# Predicted contacts between a nanobody and a putative glycerophosphoryl diester phosphodiesterase

## The acidic helix and its surroundings

The most distinctive residue of this site is an aspartate on a target helix. A glutamate follows three positions later, giving the surface a concentrated negative charge that suits a positively charged partner. The target is a putative glycerophosphoryl diester phosphodiesterase from Alphaproteobacteria, and the binder is a nanobody of 124 residues. Both the structures and the binding effects reported here were computed, not measured, and would need experiments to confirm them.

Target sequence: MLDRATFLRPIAHRGLHNAKRGIVENTGPAFEAAIAKGYGIECDVRPAADGLPVVFHDEALPRLVAGRGPVAKITERQLQSLRHRVGGAPILTFDDLLELVSGRVPLLVEIKSEWHPPQKSFLAKLAASASAYRGPIALMSFDPAVMTVIRSLAPKLPRGMISGSYVGAGWWSRKISAKRGAALRDLLESAPVAPDFYAYDVNALPTPVTEYARIVQGLPLLTWTVRTAKQRRIAASFADAMIFEGFEP

Starting nanobody sequence: QVKLEESGGGLVQAGGSLRLSCAASERISSRYAMAWFRQAPGAEREFVAVIDLKDGSTYYADSVKGRFTISRDNAKVTVYLQMNNLKREDTAVYFCAVIPRLLASTSEEYVLYWGQGTQVTVSS

Backbone model:
């Protein structure tokens, strides 16, 4: 169960980042800025080499960090030499993130997926660290296979499914079929996960299935990514909390 | 409370070298990083270099990369800044700083302790 009093607050998308101040997404300064304002933290976690969980959104470095190649091949030793191009902050391991936050605000962790059989070593390490953490934490993913493994490894932790419309071109275009996208949009693959909450694309709200989940099933519905006043009004009407970016509510 | 004392500043000709030291009043734990910032006359204070006291990793401002080297002694009491091939634009007051390692960045926002500063003047 997702504790409503703890998690239903504004949640800073990848921390409270601010380009004008040189504060980059998914870094210690962004997370500390969110904590200072009392916001929850949303972050992205993916495997580095040997399944080491690291806090980083993209599959590869160059948008944020000087260098090339996939994050999945970066060893722990190599990670120590990498810094964000803007602001110079290190790439955090998942354990670094847990140490930094230290239970001060709720953590909402998106588990990134390659949409093939889940990497067991990565998920085992992630689940072990999250289960030992004494602060409020919830795990979520777009990929039901990932969350089904998490259900087995960490059954006491709150689990979420992330979804949206799957219309048009997007990250999903090369990874999942149009037919599967429609099923995911309609939350039809959620039963094996037994989710405690949903996180849904604000640009797709409302839908009959999200209203059913929220109102009839009584599951908390978070929405992402809220950037505009119009999206904030949609979130207020059709969701229980917003995952926001680019302003301070 | 930790006190930081910089030394090694002075006047040097362009192209020359200088080594700054920052001595801490007590051992600095591996939960921290130590950094150098500098402030030229009429300018804002700017980041120079940082060293992580846990793993020894370093990071440099682009303006000093390849010319400056930050290092530490094994007791983690003293941090050094070796400055080679000095340029007139390196003229500034240089400040030593202590930052939590997971918050270390080019920003001074999370600096916990500052030294008094030491003047470096590069003449042509």
């Amino acid at each position: 169960m997702l504790d409503r009093a703890t998690f239903l607050r504004p949640i800073a998308h990848r921390g409270l980042h601010n380009a004008k101040r040189g504060i980059v997404e998914n870094t210690g300064p962004a997370f500390e800025a969110a904590i200072a304002k009392g916001y929850g933290i949303e972050c992205d976690v993916r495997p580095a080499a040997d399944g080491l969980p690291v806090v980083f959104h993209d599959e590869a470095l160059p948008r944020l960090v000087a260098g090339r190649g996939p994050v999945a091949k970066i060893t722990e030793r190599q990670l120590q030499s990498l810094r964000h191009r803007v602001g110079g902050a290190p790439i955090l391991t998942f354990d670094d993130l847990l140490e930094l936050v230290s239970g001060r605000v709720p953590l909402l962790v998106e588990i990134k997926s390659e949409w093939h059989p889940p990497q067991k070593s990565f998920l085992a390490k992630l689940a072990a660290s999250a289960s030992a953490y004494r602060g409020p934490i919830a795990l979520m993913s777009f990929d039901p296979a990932v969350m089904t493994v998490i259900r087995s490894l960490a059954p006491k932790l709150p689990r979420g499914m992330i979804s949206g419309s799957y219309v048009g071109a997007g990250w999903w275009s090369r990874k999942i079929s149009a037919k599967r996208g429609a099923a995911l949009r309609d939350l039809l693959e959620s039963a094996p996960v037994a989710p405690d909450f949903y996180a849904y694309d604000v640009n797709a709200l409302p839908t009959p299935v999200t209203e059913y989940a929220r109102i009839v099933q009584g599951l908390p519905l978070l929405t992402w990514t809220v950037r505009t006043a119009k999206q904030r009004r949609i979130a207020a009407s059709f969701a229980d909390a917003m995952i926001f970016e680019g302003f301070e509510p | 409370q930790v006190k930081l004392e910089e030394s090694g500043g002075g006047l040097v000709q362009a192209g020359g070298s200088l080594r700054l030291s920052c001595a801490a009043s007590e051992r600095i734990s591996s939960r921290y990083a130590m950094a150098w910032f500098r402030q030229a006359p009429g300018a804002e204070r700017e980041f120079v270099a940082v060293i992580d006291l846990k793993d020894g990793s370093t990071y440099y401002a682009d303006s000093v990369k390849g010319r400056f080297t930050i290092s530490r002694d094994n007791a983690k009491v003293t941090v050094y800044l070796q400055m080679n091939n000095l340029k007139r634009e390196d003229t500034a007051v240089y400040f030593c700083a202590v930052i939590p390692r997971l918050l270390a960045s080019t920003s001074e926002e999370y600096v916990l302790y500052w030294g008094q500063g030491t003047q470096v003047t590069v003449s042509s």

Residues are numbered sequentially along each chain, so nanobody positions may differ from antibody numbering schemes. The aspartate is target D96 and the glutamate is target E99.

In the starting model, binder R101, in CDR3, formed a salt bridge with D96. Its neighbor L102 lay against D96, E99 and L100, while L103 sat against G28, E32 and L100. Further along CDR3, T106 hydrogen-bonded to the target's G87 through both its backbone and its side chain, E109 paired with R21, and Y110 covered P29 and E32. CDR2 occupied the other side of the site: D55 rested on Q80, S57 hydrogen-bonded to R83, and Y59 covered R83 and G88.

## CDR2 at R83 and CDR3 at G87

Round 1 introduced D52F in CDR2 and T106G in CDR3. Computed for D52F with T106G: weaker binding to the target, by a plain margin. The starting nanobody therefore remained the working design. D52 had made only slight contact with R83, whereas F52 lay firmly against it, and binder R31 gained a salt bridge with E99. At position 106, glycine kept the backbone hydrogen bond to G87 but lost the one made by the threonine side chain. That lost polar contact may have outweighed the gains, although the two mutations were not separated.

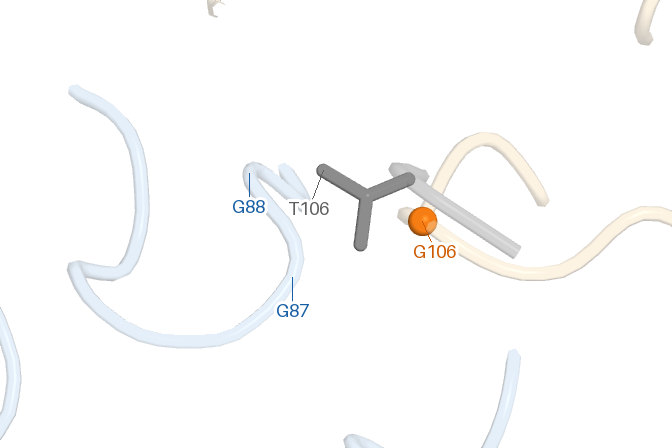
Close-up of T106G near target residues G87 and G88, with the old side chain in gray, the new one in orange and the target's residues in blue. Only one of the repeated predictions is pictured each time, with dashes for its possible hydrogen bonds; some don't hold up in repeat predictions, and the text doesn't count them.

Round 2 combined two CDR2 mutations, S57T and Y59D. Predicted affinity for the S57T, Y59D variant went down by a large margin, and neither was kept. In the working design, S57 hydrogen-bonded to R83 and Y59 covered R83 and G88. The variant could not be placed reliably on the target, so its own contacts are unknown. Aspartate is much smaller and more polar than tyrosine, and the loss of hydrophobic surface at position 59 may have contributed.

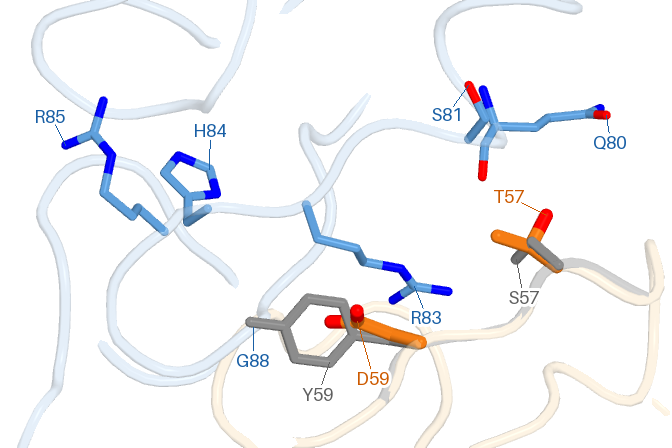
Close-up of Y59D and S57T, laid onto the earlier design's pose, near target residues Q80, R83 and G88.

Round 3 paired D55T with Y59E, again in CDR2. Variant D55T, Y59E, scored against the target, showed a plain predicted loss in affinity, so the working design stood. T55 still rested on Q80. E59 stayed against R83 but no longer touched G88, while L102 gained contact with L92. Opposite charges at E59 and R83 might look favorable, yet they did not rescue the prediction. A likely reason is that glutamate lacks the broad nonpolar surface of tyrosine.

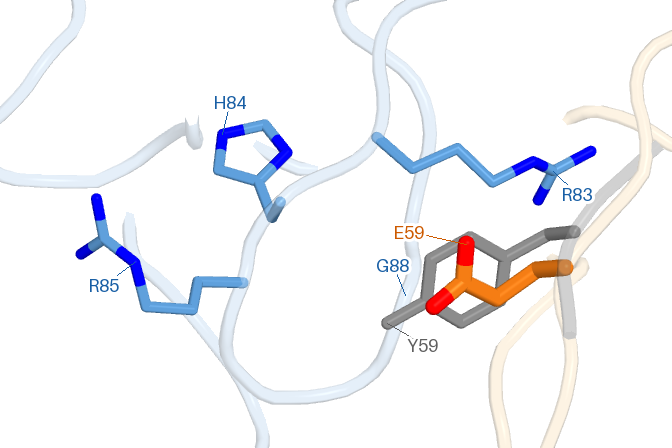
Close-up of Y59E near target residues R83 and G88.

## The CDR3 stretch between G87 and P29

Round 4 changed two CDR3 residues, T106Y and Y110H. Where both were made, this binder's predicted affinity slipped far below that of the working design, which was retained. T106 had held G87 through backbone and side chain, and Y110 had covered P29 and E32. No dependable placement emerged for the variant, so the fate of those contacts is uncertain. Tyrosine is considerably bulkier than threonine, and may have fitted poorly where T106 met G87.

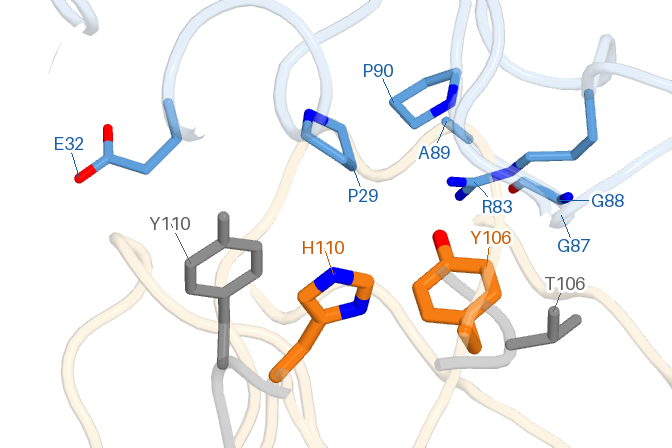
Close-up of Y110H and T106Y, laid onto the earlier design's pose, near target residues P29, E32 and G87.

Round 5 joined Y59N in CDR2 to Y110E in CDR3. Computed for Y59N with Y110E: much weaker binding to the target. Both mutations were dropped. The tyrosines had covered separate patches, Y59 on R83 and G88, and Y110 on P29 and E32. The model again gave no trustworthy position for the variant. Glutamate at 110 would bring negative charge toward the target's own E32, a plausible source of repulsion, but the share owed to Y59N cannot be told apart.

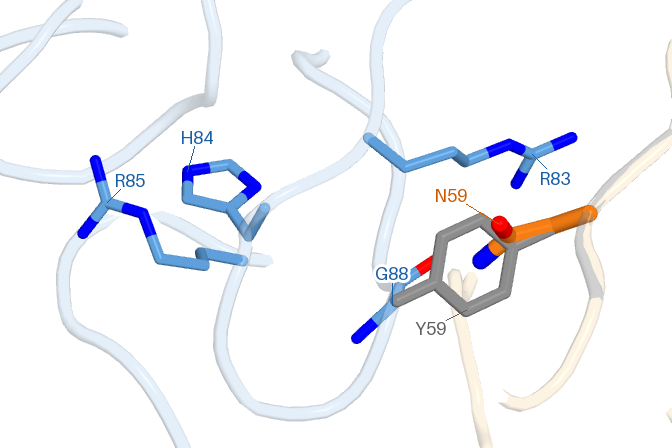
Close-up of Y59N, laid onto the earlier design's pose, near target residues R83 and G88.

Round 6 placed L102I beside T106Y in CDR3. Predicted affinity for the L102I, T106Y variant went down sharply, leaving the working design unchanged. L102 had rested on D96, E99 and L100, and T106 had bonded to G87. With the variant's pose unresolved, the replacement contacts could not be read. Isoleucine is as hydrophobic as leucine, so the added bulk of Y106 is the simpler suspect, though this pairing does not prove it.

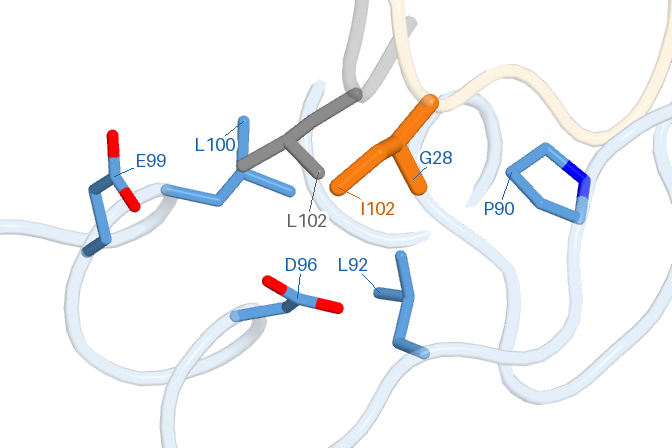
Close-up of L102I, laid onto the earlier design's pose, near target residues D96, E99 and L100.

## CDR2 beside Q80 and R83

Round 7 brought together D52N in CDR2 and E108T in CDR3. Variant D52N, E108T, scored against the target, showed a plain predicted gain in affinity, and both mutations were carried forward. Neither new side chain held a steady contact with the target. Instead, R101 added a salt bridge with E99 to the one with D96, while S57 gave up its hydrogen bond to R83. Each mutation removed a negative charge from the binder, which may have eased its approach to the acidic helix. The contacts do not show which of the two mattered.

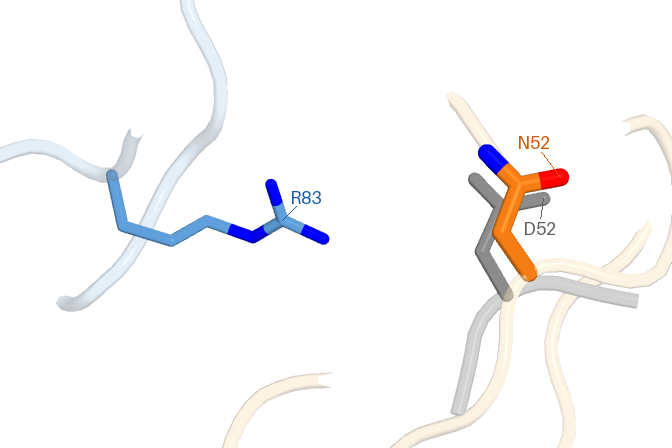
Close-up of D52N near target residue R83.

Round 8 made D55S and S57L in the new working design. Where these two were made, this binder's predicted affinity slipped by a large margin, and neither was adopted. D55 had rested on Q80, but S55 scarcely reached it. S57 by now hydrogen-bonded to the backbone of Q80 as well as resting on that residue; L57 kept only the nonpolar contact. Leucine's side chain cannot form a hydrogen bond, so the loss of polar contact at Q80 is a reasonable explanation for the pair.

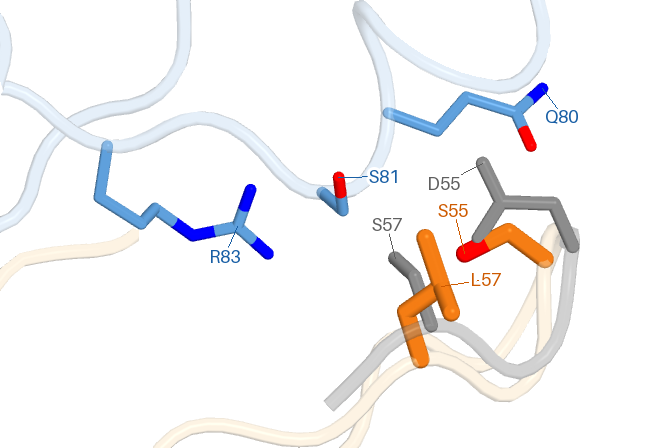
Close-up of S57L and D55S near target residues Q80 and R83.

Round 9 put D55S together with Y110M. Computed for D55S with Y110M: weaker binding to the target, by a plain margin. The working design carried on as before. S55 again made only faint contact with Q80. M110 stayed against P29 but lost E32, which Y110 had also covered. Reduced contact at both positions probably contributed, in proportions that remain unknown.

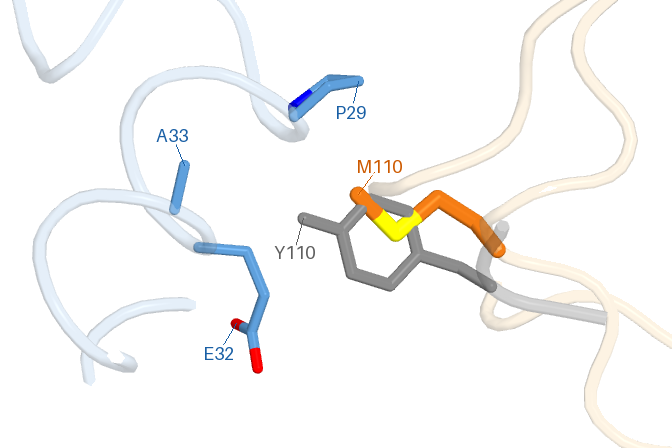
Close-up of Y110M near target residues P29 and E32.

## CDR3 along P29, the acidic helix and R21

Round 10 introduced S105T and L112D, both in CDR3. Predicted affinity for the S105T, L112D variant went up plainly, and the two mutations joined D52N and E108T in the working design. S105 had only brushed P29, G87, G88 and A89, whereas T105 settled against P29 and A89. Threonine's extra methyl group suits such a nonpolar patch and may explain part of the gain. Position 112 had no steady target contact before or after. Elsewhere, L102 reached L92, L103 reached P29, and the backbone of A104 hydrogen-bonded to R83. In exchange, S57 lost its hydrogen bond to Q80, Y59 lost G88 and Y110 lost E32.

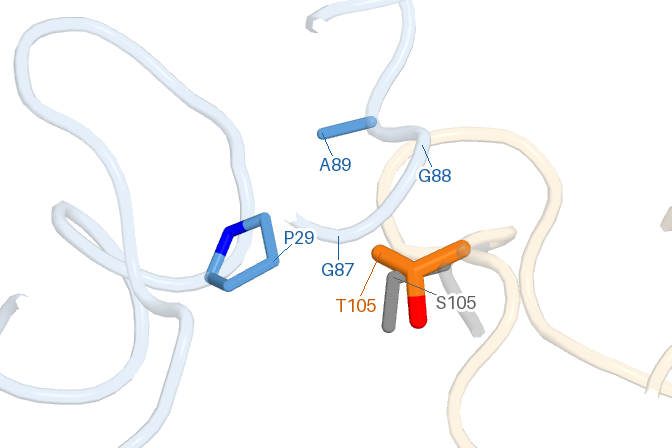
Close-up of S105T near target residues P29, G87 and A89.

Round 11 coupled L103G with E109K. Variant L103G, E109K, scored against the target, showed a plain predicted loss in affinity, so neither entered the working design. L103 had filled a patch formed by G28, P29, E32 and L100; G103 left only traces of contact nearby. K109 replaced a salt bridge to R21 with two like charges facing each other. K54 gained a salt bridge with E99, but contacts made by L102, A104 and T105 were thinned. Lost hydrophobic surface and charge repulsion are both credible causes.

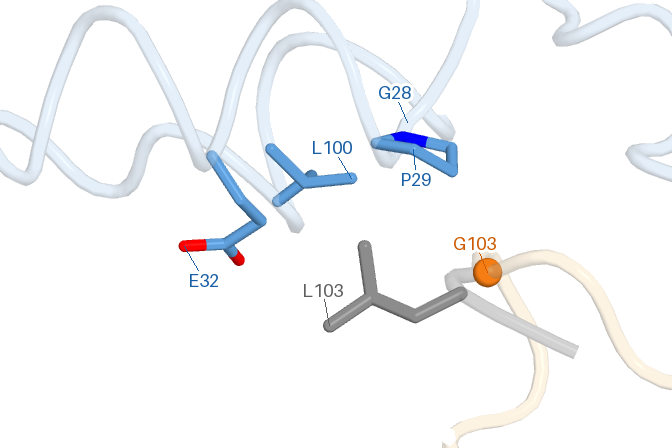
Close-up of L103G near target residues G28, P29, E32 and L100.

Round 12 combined Y59V in CDR2 with E109Y in CDR3. Where both were made, this binder's predicted affinity was roughly preserved, and the working design was left as it was. V59 still rested on R83, consistent with a nonpolar side chain being acceptable there. Y109 lost the salt bridge with R21, and A104 lost its hydrogen bond to R83. The contacts do not explain why those losses carried no net predicted penalty.

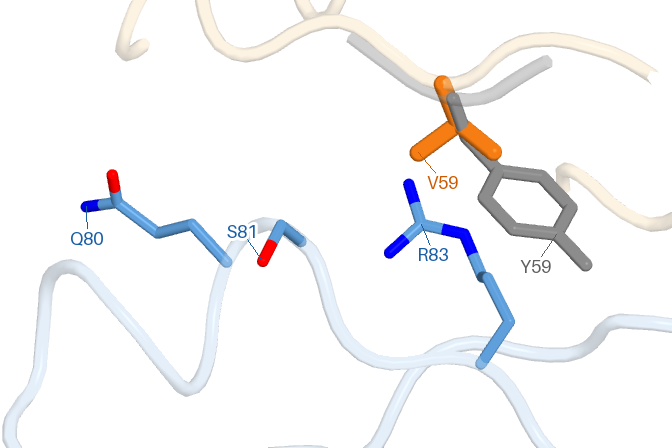
Close-up of Y59V near target residues Q80 and R83.

Round 13 set S57N in CDR2 alongside R101K in CDR3. Computed for S57N with R101K: far weaker binding to the target. Both were rejected. N57 kept its place against Q80 and added a hydrogen bond to that residue's backbone. R101, however, had bridged both D96 and E99, while K101 made neither salt bridge and only grazed P90. Losing both charge pairs probably weighed heavily, even though lysine is also positively charged.

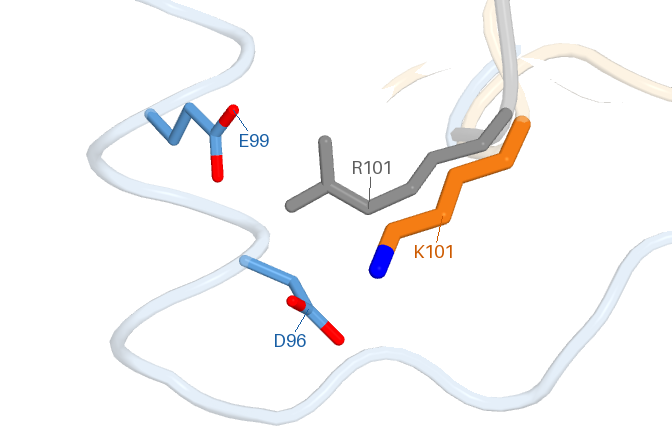
Close-up of R101K near target residues D96 and E99.

Round 14 joined R31N in CDR1 to T106S in CDR3. Predicted affinity for the R31N, T106S variant went down by a large margin, and the working design stayed in place. Both residue 31 side chains made only slight contact with E99, and S106 retained both of threonine's hydrogen bonds to G87. Y59 regained G88, while A104 lost its bond to R83. These modest shifts do not account for so large a predicted drop.

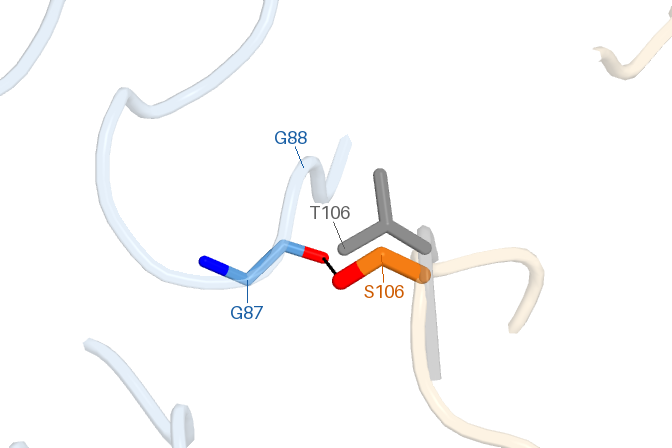
Close-up of T106S near target residues G87 and G88.

## The final interface

The best design overall was the one reached in round 10, carrying D52N, S105T, E108T and L112D. Its predicted affinity was far better than that of the starting nanobody, and its interface was modelled with confidence.

Final nanobody sequence: QVKLEESGGGLVQAGGSLRLSCAASERISSRYAMAWFRQAPGAEREFVAVINLKDGSTYYADSVKGRFTISRDNAKVTVYLQMNNLKREDTAVYFCAVIPRLLATTSTEYVDYWGQGTQVTVSS

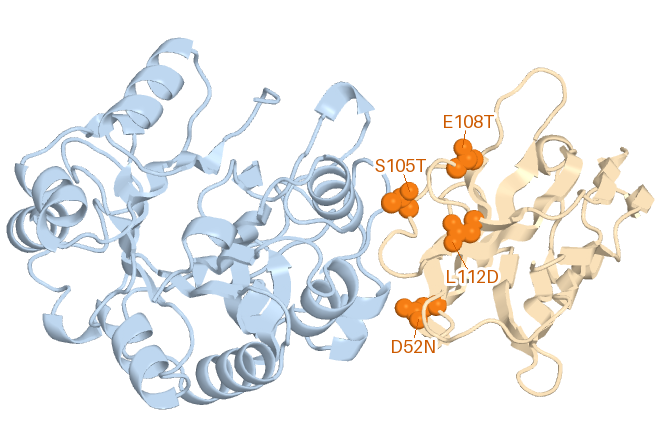
The whole final complex, with the target in pale blue, the binder in pale orange and the side chains that differ from the start shown as orange spheres.

## What this target wants from a binder

The predictions favor arginine at binder position 101, where it bridges D96 and E99; lysine made neither bridge. Leucine at 102 and 103 supplies hydrophobic contact around L92, L100 and P29. Glycine at 103 lost most of that contact, though it was tested only alongside a charge reversal at 109.

Threonine is favored at 106, beside G87. Glycine, tyrosine and serine all appeared in weaker predicted variants, always with a second mutation. Threonine at 105 gives useful contact with P29 and A89, and tyrosine at 110 remains the favored cover for P29.

In CDR2, position 59 appears to need nonpolar surface against R83. Tyrosine served well and valine was tolerated in one pairing, whereas aspartate, glutamate and asparagine all accompanied predicted losses. Aspartate at 55 and serine at 57 are the safer choices beside Q80, since every pair that altered either was predicted to bind less well.

The predictions advise against bulk at 106, polar replacements at 59 and positive charge at 109 near R21. The E109 salt bridge itself seems less essential, because its loss was tolerated together with Y59V. Finally, D52N, E108T and L112D came with predicted gains without steady contacts of their own, so their individual value remains open.